# Review of a minibinder interface with a MoaD/ThiS family protein

The binder covered a largely hydrophobic face of β-strands, together with the loops around it, on a MoaD/ThiS family protein from the TACK group. All structures and outcomes here were computed predictions, untested by experiment.

Target sequence: MKLTILFFSLFREYLGVDKIELDFNNPVSLREVLDFIDSRFNGKLSKLILNRDGSLRSDVHIVVNMNRINPMDSSKIILSDGDVIAILPAPAGG

Starting binder: MSIEEAAKLLKKVIESASPKEREKLLKLLRKIARKAEKKPKSAKEGEKEKKKIVKELKKYAGKVSPAELAILVMYIMGWYLSGDFEEYLQ

Folding the sequences together gives this model.
């Protein structure tokens, strides 16, 4: 199962990458993917997208295959082969 | 595909379109970007919509693979959400 994750704006700048590609042998949730990426970045992703209690921040946009998702549903969203996930901050003052 | 490669691809697709087709293409690109405002859909509905949009874009970028077009679509939506989309149409 191949996934593409895209980073925009300040997230792209902070992480130093605009894209990563992952390949899993099993179905995974959006939350599991985020945690996997975070471990590869030594916790840098969680600093951008998680509250201190471990929940996803409300000021982060996540889009999965043209659907902007509710951050509270990240554990419920199961990804499929070829899915593309975009992660970016909400615009300030917007 | 990097953000710079995606921007170059978008520019190339727009520039390659005939004047008549460019108007239609720009309308399609704005339609794609504005889908970022829509409420969440089921995964099945999202996949169906992705395939439809990629097929429409393929008409303007026949040499670009469907996988690359799917990624470009996601960049367009991301640019819209970050407030940068109209800059990439220039």
């Amino acid at each position: 199962m191949k996934l593409t994750i895209l980073f925009f704006s300040l997230f792209r700048e902070y992480l130093g990458v605009d894209k990563i590609e992952l390949d899993f042998n099993n179905p995974v949730s959006l939350r599991e993917v985020l945690d996997f990426i975070d471990s590869r970045f030594n916790g840098k992703l969680s600093k951008l997208i998680l509250n201190r209690d471990g929940s996803l921040r409300s000021d982060v946009h996540i889009v999965v295959n043209m659907n902007r998702i509710n951050p509270m549903d990240s554990s419920k969203i199961i990804l499929s082969d070829g899915d593309v996930i975009a992660i970016l901050p909400a615009p300030a003052g917007g | 595909m990097s953000i710079e490669e995606a921007a170059k691809l978008l520019k190339k697709v727009i520039e390659s379109a005939s004047p008549k087709e460019r108007e239609k293409l720009l309308k399609l690109l704005r339609k794609i970007a504005r889908k970022a405002e829509k409420k969440p859909k089921s995964a099945k509905e999202g996949e169906k919509e992705k395939k439809k949009i990629v097929k429409e874009l393929k008409k303007y970028a026949g040499k670009v693979s469907p996988a690359e077009l799917a990624i470009l679509v996601m960049y367009i939506m991301g640019w819209y959400l970050s407030g940068d989309f109209e800059e990439y149409l220039q």

Binder helix 4 lay across target L6, F8, V84 and L88, while helices 2, 3 and 4 surrounded target M66. A binder loop passed target N67 and R68, and the N-terminus reached target R12 and D18. All substitutions were in the binder, each design being made from the best so far, the parent sequence.

## The acidic edges and the strand face

The first design combined I3→H and E47→K. Binder I3 had rested against target R12 and D18, and E47 had sat near the like-charged target D83. Compared with the starting binder, the pair was predicted to enhance affinity and was carried forward. H3 added contact with target F8 and a hydrogen bond to the F7 backbone. K47 formed a salt bridge with target D83 and hydrogen bonds to S80 and the D81 backbone. Turning repulsion into attraction probably helped, though neither substitution was tested alone.

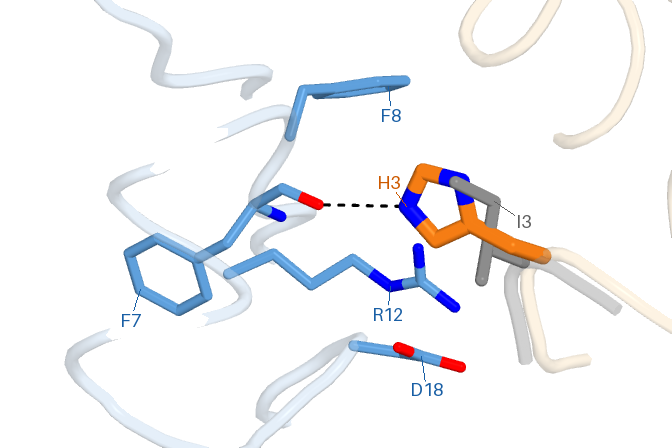
I3→H beside target F7, F8, R12 and D18, with the old side chain gray, the new one orange and target residues blue. Each close-up shows one of several predicted models, with close polar atoms joined by dashes; a bond that most other predictions lack is treated as absent in the text.

K50→N and M74→Y changed residues that both touched target N65 and M66, with M74 also reaching target V63, V84 and I85. This variant was modelled as a far weaker binder than the parent sequence. N50 only grazed target M66, and Y74 lost target V63 and I85. Asparagine may have been too short, or tyrosine too bulky.

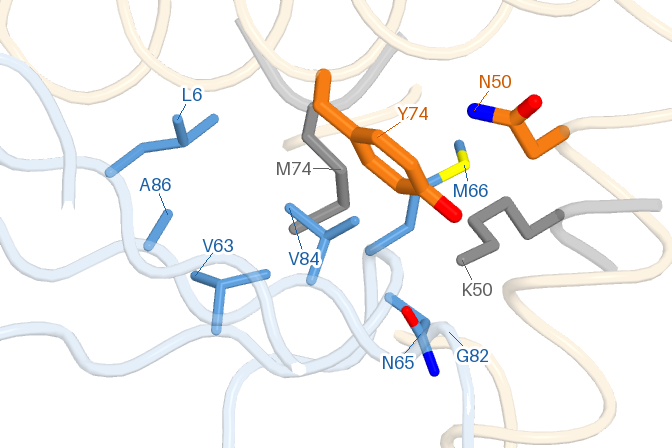
M74→Y and K50→N near target V63, N65, M66 and V84.

M1→R, I53→M, M74→I and S82→M came together. Binder I53 and M74 had both met target M66, whereas M1 and S82 had scarcely reached the target. The variant behaved in prediction as a greatly improved binder and became the parent sequence. R1 formed a salt bridge with target D18 despite nearby R12, M53 stayed on target M66, I74 reached target L6, and M82 covered target F8, L88 and P89. Fuller hydrophobic coverage plausibly contributed.

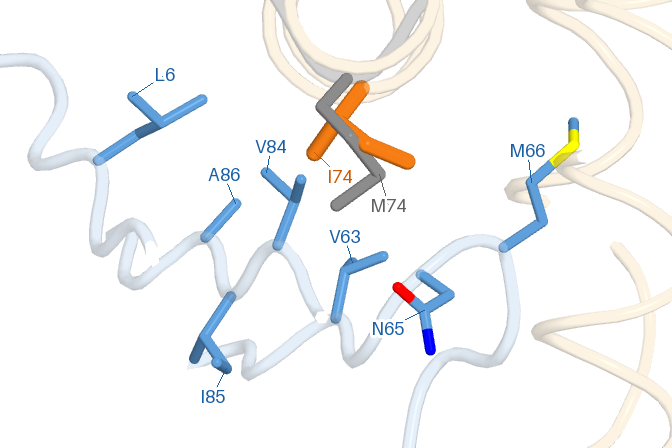
M74→I among target L6, N65, M66 and V84.

## The loop around target R68 and its flanks

R1→E and P40→D altered the partner of target D18 and a proline lying against target R68 and I69. Predicted binding was severely impaired, and no reliable pose emerged. Glutamate may have repelled target D18, but there were no contacts to confirm this.

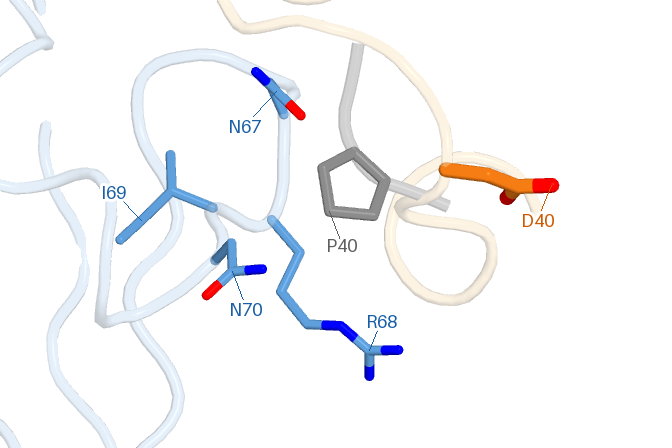
P40→D laid onto the parent's pose, near target N67, R68 and I69.

P40→G replaced the same proline, alongside F85→L at a position with no lasting target contact. Relative to the parent sequence, the design was predicted to raise affinity, and both substitutions were kept. Binder G40 and K38 made backbone-to-backbone hydrogen bonds with target R68, and the A43 backbone bonded to target N65. L85 remained unengaged, so the likelier explanation was that glycine let the two backbones pair.

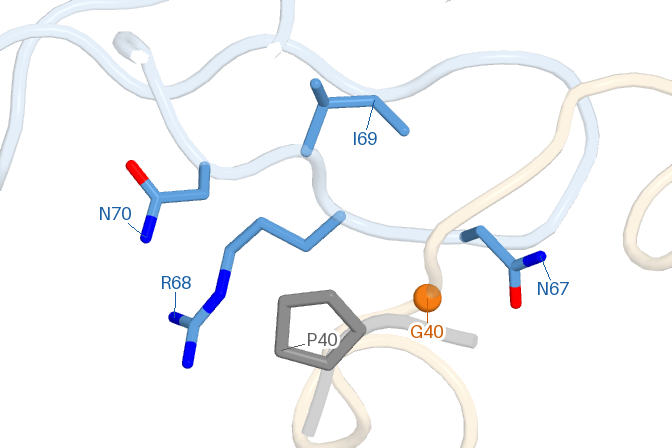
P40→G beside target N67, R68 and I69.

R1→M, G40→P and K47→E reverted residues bonded to target D18, R68 and D83 respectively, while K50→A removed a lysine bonded to target N65 and the G82 backbone. This variant was computed to bind far more weakly than the parent sequence. All those bonds disappeared, suggesting that the polar contacts mattered collectively.

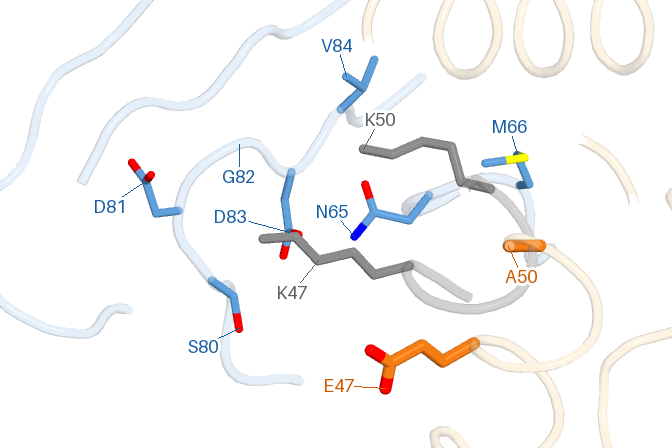
K50→A and K47→E near target N65, M66, S80 and D83.

K39→P changed a residue resting on target R68, and E87→K one without steady contact. The variant behaved in the model as equivalent to the parent sequence, which was retained. P39 still met target R68, so that contact apparently did not require lysine. Binder K38 and A43 lost backbone bonds, perhaps offset by a new salt bridge from E4 to target R12.

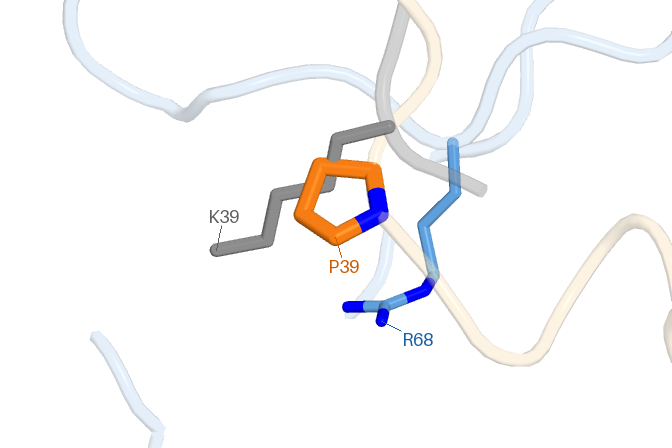
K39→P beside target R68.

K39→P was then paired with E4→R, at another position lacking steady contact. Predicted binding was preserved, and the parent sequence stayed. The same backbone bonds were lost, but new ones from binder G40 to target N67 and binder G46 to target M66 may have compensated. R4 found no partner.

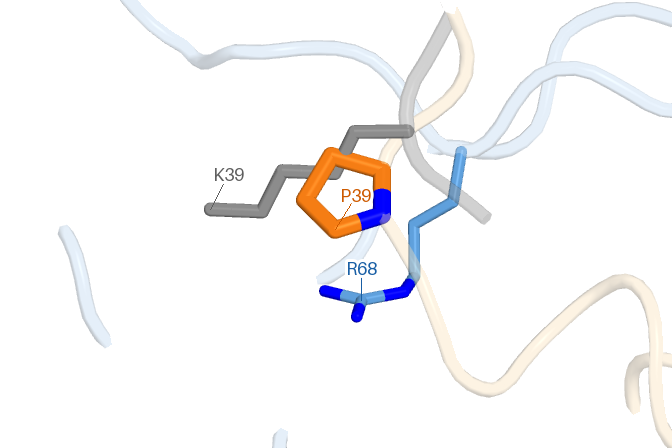
K39→P in this design, with target R68.

S2→T and K38→L changed residues whose backbones bonded to target D18 and R68 respectively. Against the parent sequence, they were predicted to reduce affinity. Both positions kept their contacts, which left the decline unexplained.

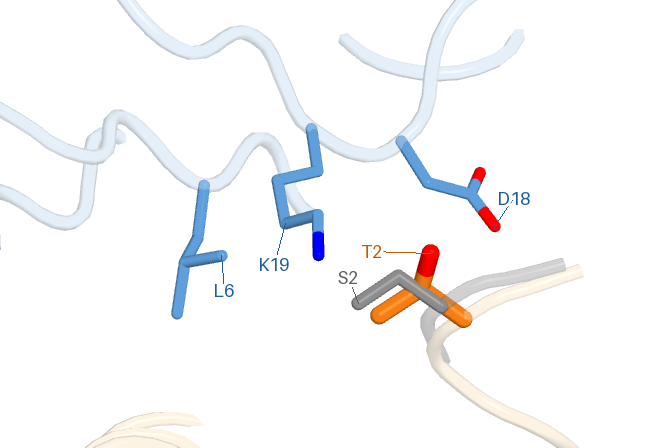
S2→T near target L6, D18 and K19.

## Target N65 and the neighbouring strands

S42→A and K50→R affected a backbone bond to target N67 and the lysine's bonds to target N65 and G82. The variant was modelled as a much weaker binder than the parent sequence. Neither new residue held a steady contact, and binder I71 left target T4 and V84. Positive charge alone may not have sufficed at position 50, although A42 could also have been responsible.

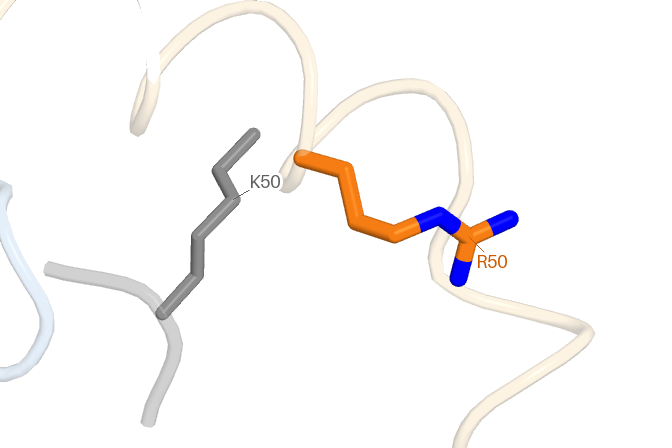
K50→R, with the parent binder laid onto the new pose and no target residue close enough to draw.

Another design carried E45→D, K47→I, I74→A and Y75→H. Binder E45 had skimmed target N67, K47 had paired with target D83, and I74 and Y75 had together covered target L6, F8, N65 and V84. It behaved in prediction as a compromised binder. I47 made no steady contact, A74 kept only target V84, and H75 only target L6. The lost salt bridge and thinner packing were both likely costs.

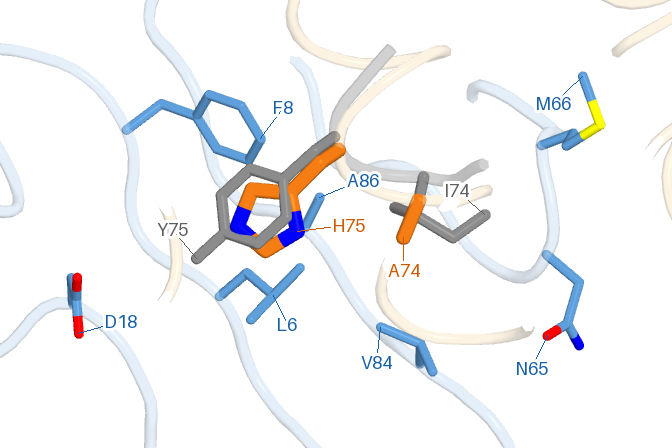
I74→A and Y75→H over target L6, F8, N65 and V84.

S42→T, at the backbone contact with target N67, accompanied I71→K, Y75→I and W79→I, whose original side chains had covered target T4, V84, L6 and F8. Computed binding was heavily impaired, with no dependable placement of the binder. Adding charge and removing aromatic rings probably suited this hydrophobic face poorly.

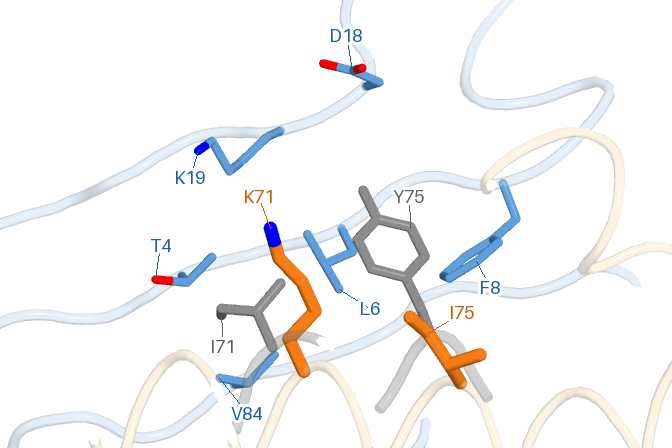
I71→K and Y75→I with target T4, L6, F8 and V84.

I32→L and K41→T, both at glancing contacts, joined K50→E and M82→Q. Binder K50 had bonded to target N65 and G82, and M82 had lain on target L88 and P89. The set was predicted to reduce affinity sharply from that of the parent sequence. Q82 gained hydrogen bonds to target S9 and the P89 backbone, but E50 retained only target M66. A carboxylate could not replace lysine as a hydrogen bond donor and may have been repelled by target D83.

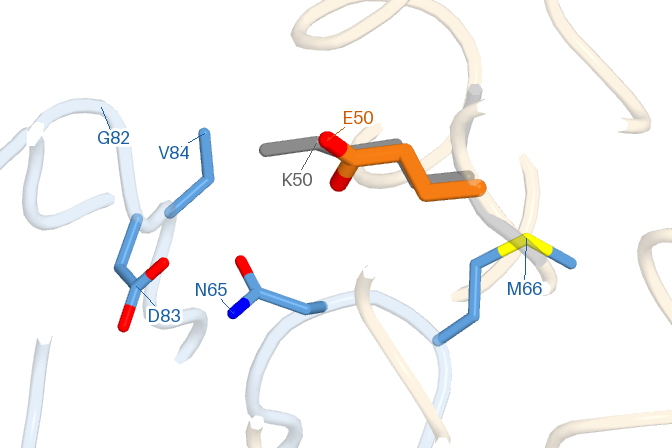
K50→E near target N65, M66, G82 and D83.

## The surroundings of target M66 and F8

A43→M and G78→E enlarged two small residues, the first bonded through its backbone to target N65, the second just brushing target F8 and L88. This variant was expected to bind far more weakly than the parent sequence, and its pose was uncertain. Either position may have lacked room.

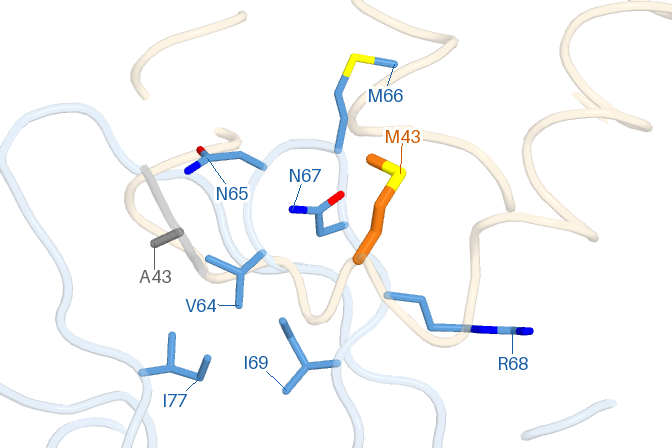
A43→M laid onto the parent's pose, near target N65, M66, N67 and I77.

E37→F, K41→G, S42→M and Y75→W followed. Binder E37 and K41 had been marginal contacts, S42 had bonded to target N67, and Y75 had covered target L6 and F8. The variant behaved in the model as a badly compromised binder. F37 met target R68, M42 kept its backbone bond, and W75 added target D18. However, binder K38 and K39 lost target R68 and binder K35 lost target M66, so a shifted loop may have outweighed the gains.

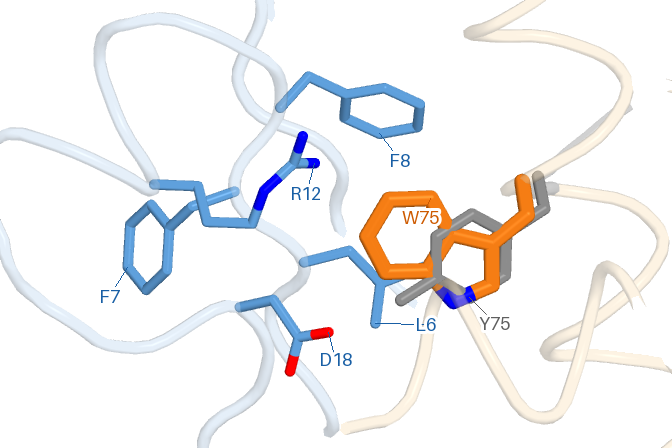
Y75→W beside target L6, F8 and D18.

I71→W and M82→K replaced the residues covering target T4 and V84, and target L88 and P89, respectively. Predicted binding was greatly impaired, and the binder could not be placed reliably. Crowding by tryptophan or charge against a nonpolar patch could each have been the cause.

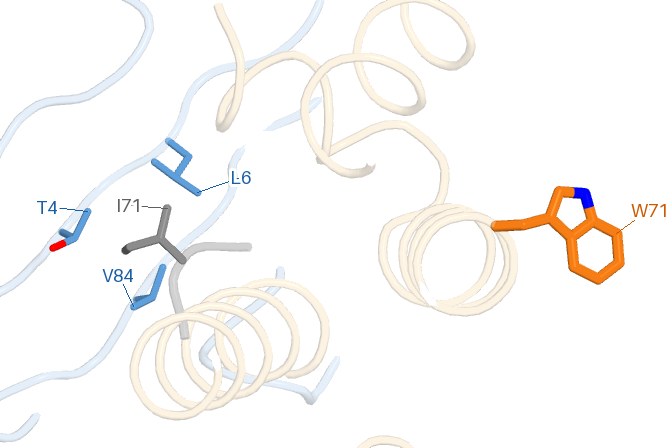
I71→W laid onto the parent's pose, with target T4, L6 and V84.

K35→R and E45→P changed a lysine lying against target M66 and a glutamate at the fringe of target N67. Compared with the parent sequence, they were predicted to lower affinity steeply. No trustworthy pose remained to explain this, though proline may have disrupted binder helix 3.

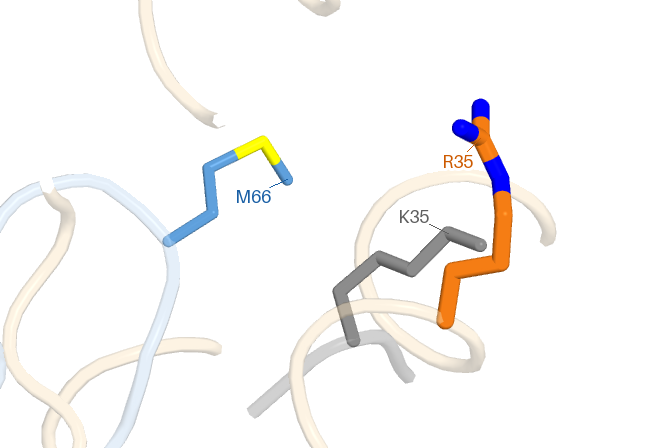
K35→R laid onto the parent's pose, beside target M66.

## The whole interface

The best design was the one that introduced P40→G and F85→L, having inherited M1→R, I3→H, E47→K, I53→M, M74→I and S82→M. It had a confidently modelled interface and was predicted to bind far better than the starting binder.

Final binder: RSHEEAAKLLKKVIESASPKEREKLLKLLRKIARKAEKKGKSAKEGKKEKKKMVKELKKYAGKVSPAELAILVIYIMGWYLMGDLEEYLQ

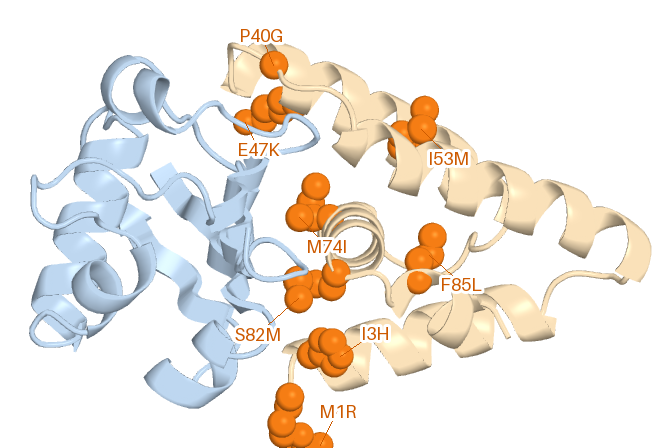
The final complex, with the target pale blue, the binder pale orange and side chains that differ from the start as orange spheres.

Because substitutions always came in groups, preferences at single positions remained inferences. The predictions favored hydrophobic cover of the target's strands, with isoleucine at binder positions 71 and 74, aromatic Y75 and W79, and aliphatic L81 and M82. Binder K35, M53, V73 and M77 helped enclose target M66. At the edges, they favored lysine at binder positions 47 and 50 facing target D83 and N65, binder R1 and H3 near target D18, and glycine at binder position 40 for backbone pairing with target R68. They disfavored acidic residues at binder positions 1, 47 and 50, polar or charged replacements over the strand face, added bulk at 43, 71 and 78, and proline at 45 in helix 3.